# Substitutions in a nanobody against a putative Bacteroidota endonuclease

The starting design is a nanobody (VHH) set against a putative endonuclease from Bacteroidota, whose sequence here may be a single domain. All structures and binding outcomes are computed, and none comes from an assay.

Target: MKEYYVYILKCKDGSYYTGITNDMDRRLWEHREGINVKCYTYRRRPVELVYFETFIDVNQAIAFEKQVKGGQEKESSYY

Starting design: QVQLQESGGGLVQSGGSLRLSCAASRNIEDLATVGWYRQAPGNQRELVASINSNGFAQYVDSVKGRFTISRDIAENTVYLQMNSLNPEDTAVYYCKGSALANGDVRSYWGKGTQVTVSS

A model of the two together, with the target as the first chain:
Amino acid sequence: MKEYYVYILKCKDGSYYTGITNDMDRRLWEHREGINVKCYTYRRRPVELVYFETFIDVNQAIAFEKQVKGGQEKESSYY
Amino acid sequence: QVQLQESGGGLVQSGGSLRLSCAASRNIEDLATVGWYRQAPGNQRELVASINSNGFAQYVDSVKGRFTISRDIAENTVYLQMNSLNPEDTAVYYCKGSALANGDVRSYWGKGTQVTVSS
Repeated sequence: MKEYYVYILKCKDGSYYTGITNDMDRRLWEHREGINVKCYTYRRRPVELVYFETFIDVNQAIAFEKQVKGGQEKESSYY
Repeated sequence: QVQLQESGGGLVQSGGSLRLSCAASRNIEDLATVGWYRQAPGNQRELVASINSNGFAQYVDSVKGRFTISRDIAENTVYLQMNSLNPEDTAVYYCKGSALANGDVRSYWGKGTQVTVSS
């Protein structure tokens, strides 16, 4: 049984990236090392993990990720 | 560094109940999530239930309606109330805490407590 993570990275330019993964260690490594040059975070490194939440149910993780992304502009005004 | 210590395991007959405790060495509010895992002999350790910093509880299907995870912030303790136990619940139960530390996820494991359910 795998855990799912919804996480928020703070980017170099002050923007935020929200993602979902079932392997948080590998995904953080990928962001930091710039493995995917097309990723939003590639040109905005270094990135900082500032929040995460764990889920057992992938559907709840996806729903939460959508909720966080839908509210990102509002949360950015608080940060 | 967080130390986690489980207690409350033991031998119980099928249909019985146990309450497990996971005591933390410092504020459990500093943990983004605390989860209970279990490992039966010859099997991989599997997630059973978790509770996040907002108090949101989650369960795997096999324990829904029988197990309840909760926390007591004042006592720095997370509980797993296990009701209607059956022999398939027999395992070593582990507490895991995860925290955000210096931009990384850091995880802490307890040593485990044995739960044995006899038929």

Numbering runs sequentially along each chain, not by an antibody scheme. The binder sits across the target's strands, with CDR1 and CDR3 around target F52 and CDR2 along target E53 to I56. Binder Y37, L47 and K96 meet target E3, while binder G103 and D104 hold target R32 on a helix. Each step alters the running best, initially this design.

## Step 1: E29->N

Problem. Binder E29, in CDR1, has no steady target contact. Is the E29->N variant predicted to bind more tightly than the running best?

Solution. No, about as tightly in the model, so it is not kept. N29 also makes no lasting contact, and the lost charge probably lies too far away to matter.

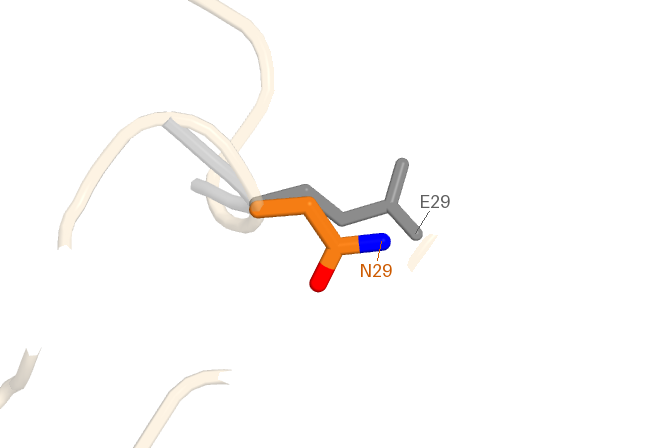
E29->N, with no target residue near enough to draw; close-ups show old side chains in gray, new ones in orange and target residues in blue. Here and below, any dashes link polar atoms that lie close in one sampled model; the text goes by what most predictions agree on, which may be fewer bonds.

## Step 2: A99->W

Problem. Binder A99, in CDR3, grazes target F52. Imagine a version differing only by A99->W. How would its predicted affinity compare?

Solution. Predicted affinity is comparable, and A99 stays. Tryptophan still only brushes target F52, suggesting that its bulk finds little surface to cover.

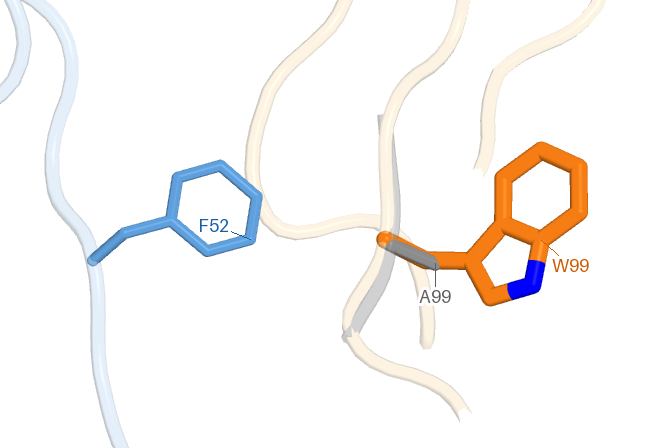
A99->W beside target F52.

## Step 3: N52->H + G103->V

Problem. Binder N52, in CDR2, hydrogen-bonds to and rests against target E53. Binder G103, in CDR3, bonds to target R32 through its backbone. Would you expect N52->H + G103->V to help engagement?

Solution. No, it is predicted to hinder engagement severely, and is dropped. The variant cannot be placed reliably on the target. Histidine may fit poorly, or valine may forbid a backbone shape that glycine allows, but neither is tested alone.

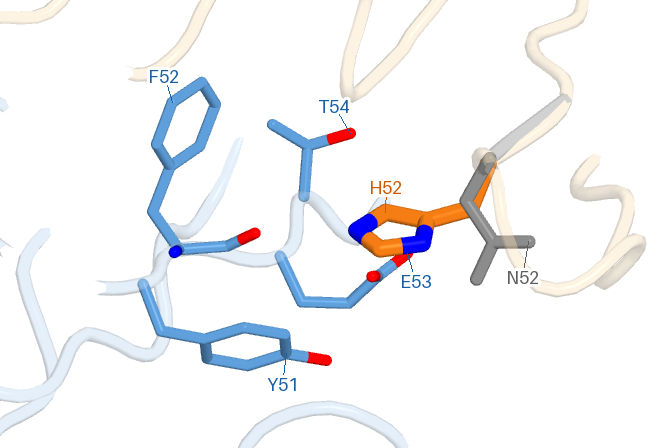
N52->H laid onto the earlier design's pose, with target Y51, F52, E53 and T54.

## Step 4: N52->R

Problem. Binder N52 hydrogen-bonds to target E53 and packs against it. Is the N52->R variant predicted to bind more tightly?

Solution. No, about as tightly in the model, and N52 remains. Arginine forms a salt bridge with target E53, bonds to the target T54 backbone and lies against target F55. The cost of ordering a long side chain may cancel these gains.

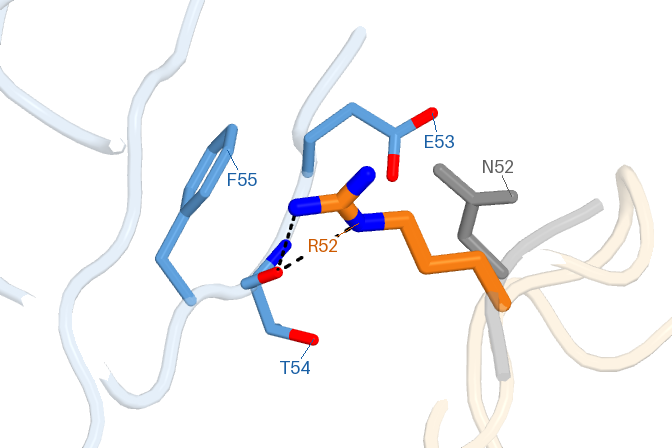
N52->R with target E53, T54 and F55.

## Step 5: Q58->L

Problem. Binder Q58, in CDR2, hydrogen-bonds to the backbone of target T54 and I56 and packs against target F55 and I56. How would predicted affinity compare after Q58->L?

Solution. Predicted affinity is far lower, so Q58 stays. No dependable binding arrangement emerges. Leucine cannot hydrogen-bond through its side chain, and a nonpolar group probably suits this exposed target backbone badly.

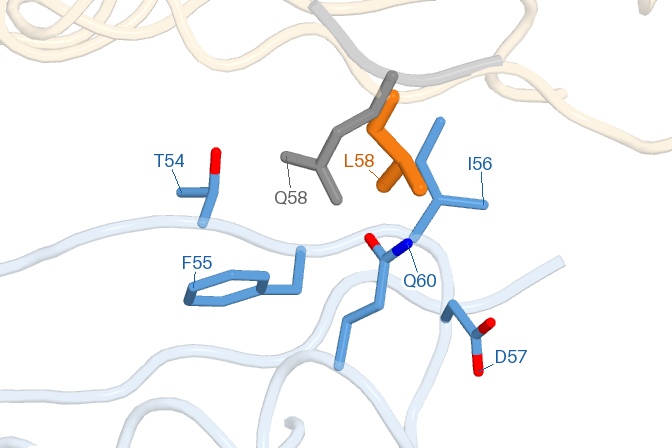
Q58->L laid onto the earlier design's pose, with target T54, F55, I56, D57 and Q60.

## Step 6: S98->G + V105->T

Problem. Binder S98 and V105, both in CDR3, lean on target F52. Should S98->G + V105->T help the binder engage?

Solution. No, engagement is predicted to suffer greatly, and the pair is discarded. The binder's placement becomes uncertain. Glycine removes a side chain and threonine makes a nonpolar one polar, so either could weaken the cover over target F52.

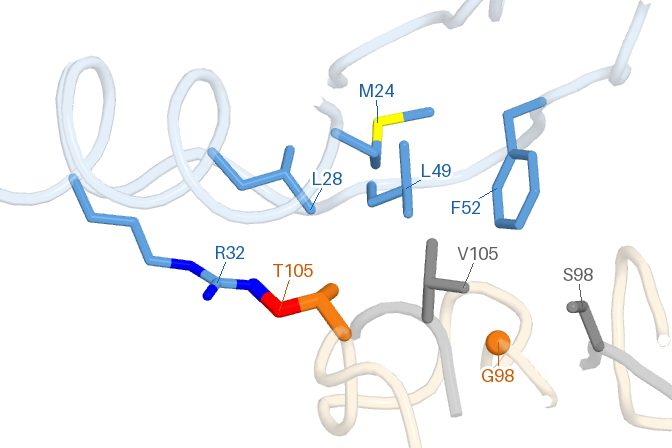
V105->T and S98->G with target M24, L28, R32, L49 and F52.

## Step 7: S50->D

Problem. Binder S50, in CDR2, lightly touches target T54 and I56. Is the S50->D variant predicted to bind more tightly?

Solution. No, less tightly in the model, and S50 is retained. Aspartate puts negative charge near target E3. Repulsion likely outweighs a new hydrogen bond between binder S53 and target E53.

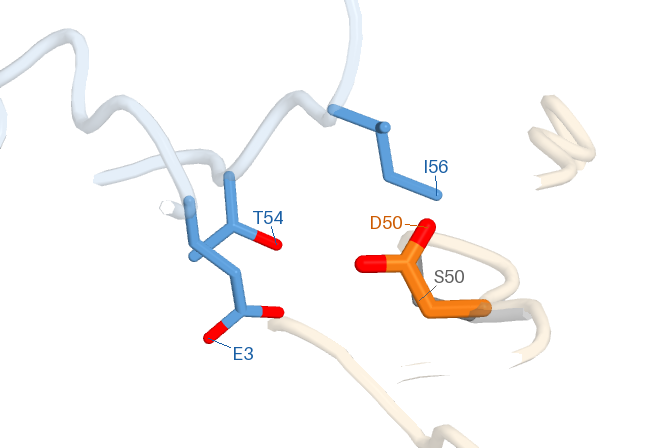
S50->D with target E3, T54 and I56.

## Step 8: T33->Q

Problem. Binder T33, in CDR1, just reaches target F52 and T54. Imagine T33->Q. How would predicted affinity compare?

Solution. Predicted affinity is roughly unchanged, so T33 stays. Glutamine hydrogen-bonds to target T54 and packs against it, but that bond may merely replace one with water.

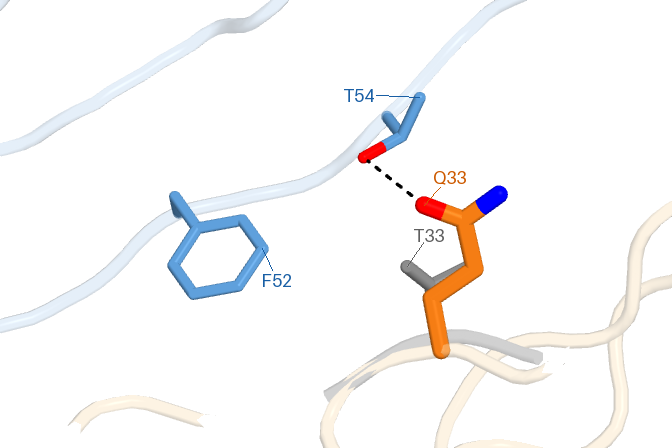
T33->Q with target F52 and T54.

## Step 9: D104->E

Problem. Binder D104, in CDR3, forms a salt bridge with target R32. Would you expect D104->E to help engagement?

Solution. No, predicted engagement seems unaffected, and D104 remains. Glutamate keeps the bridge, so the flexible arginine apparently accommodates either length of acid.

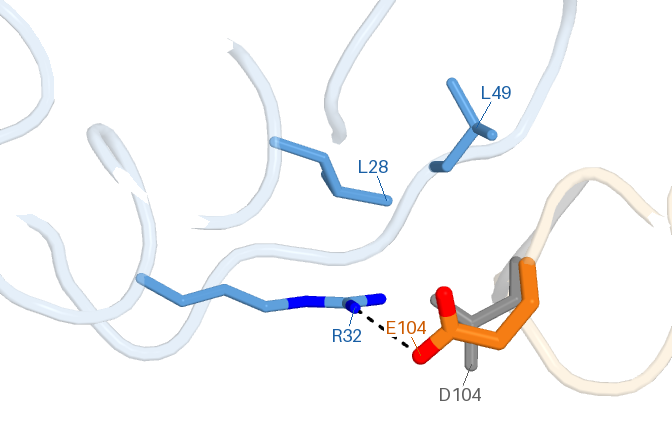
D104->E with target L28, R32 and L49.

## Step 10: Q58->N + V105->Y

Problem. Binder Q58 bonds to the target T54 and I56 backbone and packs against target F55 and I56; binder V105 rests on target F52. Is the Q58->N + V105->Y variant predicted to bind more tightly?

Solution. No, about as tightly in the model, and neither is kept. N58 remains polar but loses the backbone bonds, retaining only packing against target I56. Y105 spreads over target Y5, M24, D25 and F52. Binder L100 also reaches target Y51, and binder G103 pairs backbones with target L49. A loss at 58 may offset a gain at 105, though this pairing cannot establish it.

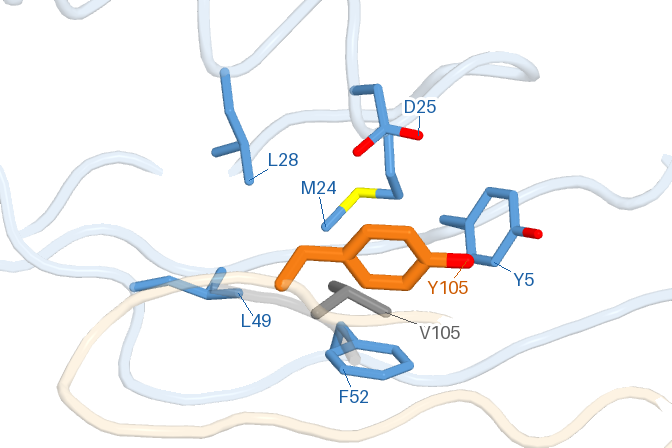
V105->Y with target Y5, M24, D25, L28, L49 and F52.

## Step 11: S98->K

Problem. Binder S98 lies against target F52. How would predicted affinity compare in a version differing only by S98->K?

Solution. Predicted affinity is higher, and this becomes the running best. Lysine keeps the contact with target F52 while adding a salt bridge to target E3 and a hydrogen bond to target Y5. Its hydrocarbon stem and charged tip appear well matched to an aromatic ring beside an acid.

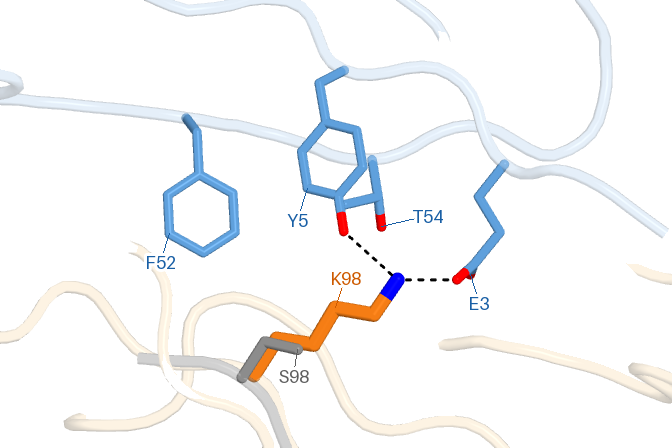
S98->K with target E3, Y5, F52 and T54.

## Step 12: N52->P

Problem. Binder N52 still hydrogen-bonds to and touches target E53. Should N52->P help the binder engage?

Solution. No, it is predicted to hinder engagement, so N52 stays. Proline touches target E53 but cannot donate a hydrogen bond, as asparagine and arginine can. Binder L47 also loses target E3, and binder V60 loses target I56, hinting that the rigid ring shifts the fit.

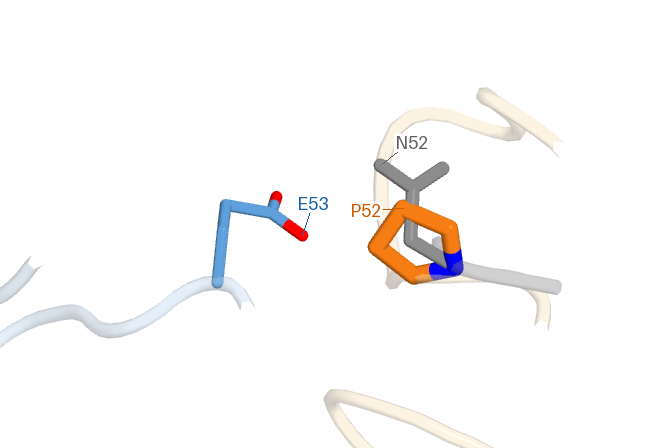
N52->P beside target E53.

## Step 13: E29->N + V105->F

Problem. Binder E29 has no lasting target contact, and binder V105 rests on target F52. Is the E29->N + V105->F variant predicted to bind more tightly?

Solution. Yes, more tightly in the model, and both enter the running best. N29 stays clear of the target, while F105 covers target Y5, M24 and F52. As in step 10, binder L100 gains target Y51 and binder G103 pairs backbones with target L49; binder V60 slips off target I56. Since E29->N alone was neutral earlier, the likely cause is phenylalanine filling a largely nonpolar patch.

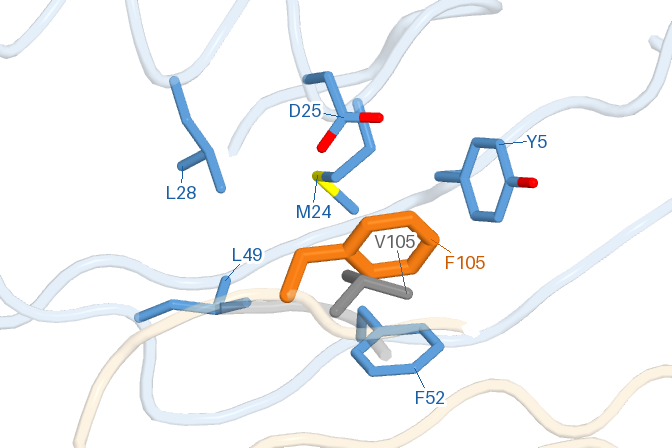
V105->F with target Y5, M24, D25, L28, L49 and F52.

## Step 14: T33->V + L100->V

Problem. In the running best, binder T33 now hydrogen-bonds to and packs against target T54. Binder L100, in CDR3, lies along target L49, V50, Y51 and F52. How would predicted affinity compare after T33->V + L100->V?

Solution. Predicted affinity is higher, and both are carried forward. V33 keeps the packing without the hydrogen bond, and V100 keeps its contacts except target Y51. These losses do not explain the gain. Compact valines may fit more comfortably, but neither can be credited separately.

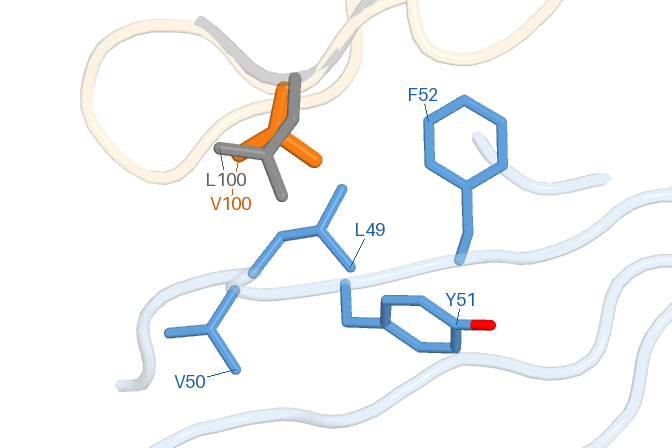
L100->V with target L49, V50, Y51 and F52.

## Step 15: S53->K + N54->G

Problem. Binder S53 and N54, in CDR2, make no steady target contact. Would you expect S53->K + N54->G to help engagement?

Solution. No, predicted engagement is about the same, and the pair is not adopted. Neither replacement settles against the target, which probably explains the tolerance.

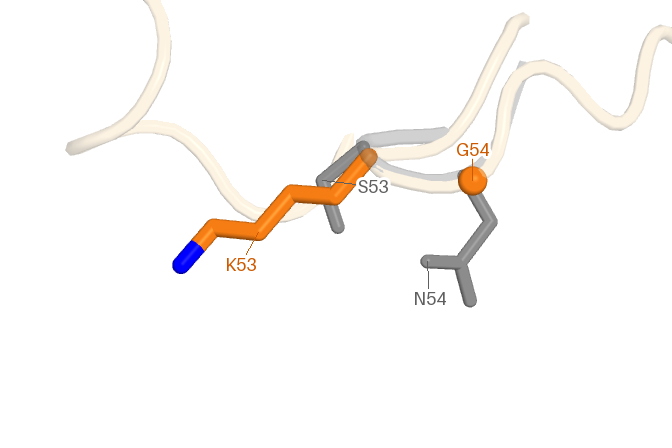
S53->K and N54->G, with no target residue near enough to draw.

## Step 16: N52->Q + V100->A

Problem. Binder N52 hydrogen-bonds to and packs against target E53, while binder V100 covers target L49, V50 and F52. Is the N52->Q + V100->A variant predicted to bind more tightly?

Solution. No, less tightly in the model, so the running best stands. Q52 leaves target E53 and bonds to the target T54 backbone instead. A100 keeps target L49 and F52 but loses V50. Either loss could be responsible.

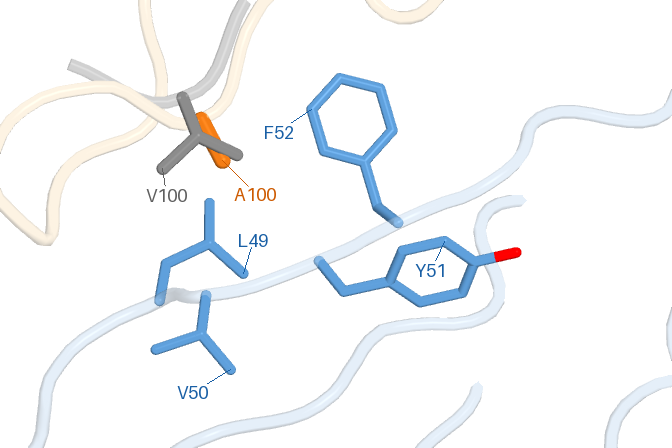
V100->A with target L49, V50, Y51 and F52.

## The resulting design

The best design overall comes from step 14 and carries E29->N + T33->V + S98->K + L100->V + V105->F. It is predicted to bind far better than the start, with a confidently modelled interface.

Final design: QVQLQESGGGLVQSGGSLRLSCAASRNINDLAVVGWYRQAPGNQRELVASINSNGFAQYVDSVKGRFTISRDIAENTVYLQMNSLNPEDTAVYYCKGKAVANGDFRSYWGKGTQVTVSS

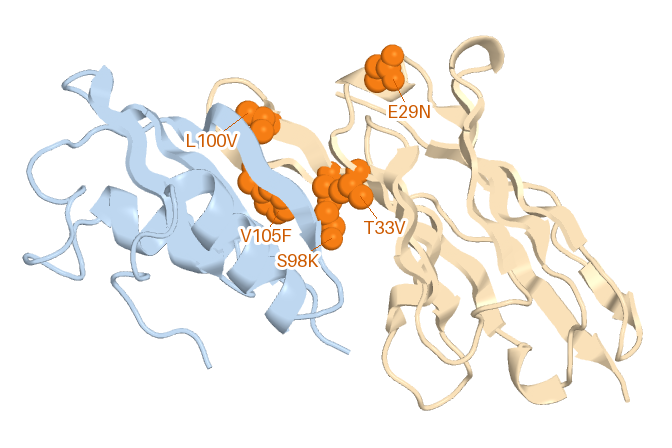
The whole final complex, with the target pale blue, the binder pale orange and side chains that differ from the start as orange spheres.

## What this target wants from a binder

The predictions favor nonpolar cover around target F52, supplied by binder A32, V100, F105 and the stem of K98. Phenylalanine at binder 105 extends that cover to target Y5, M24 and L49. Valines at binder 33 and 100 are favored as a pair.

Around this patch, the predictions favor matched polar partners. Target E3 suits a lysine at binder 98, alongside binder Y37 and L47. Target E53 suits a hydrogen-bond donor that reaches it from binder 52, either asparagine or arginine. Glutamine at binder 58 satisfies the target T54 and I56 backbone. Target R32 accepts either acid at binder 104, while the backbone of binder G103 holds target R32 and L49.

The predictions disfavor an acid at binder 50 near target E3, proline at binder 52 and leucine at binder 58. They also disfavor N52->H + G103->V, S98->G + V105->T and N52->Q + V100->A, each known only as a pair. The substitutions tried at binder 29, 53, 54 and 99, which have little or no target contact, show no predicted benefit of their own.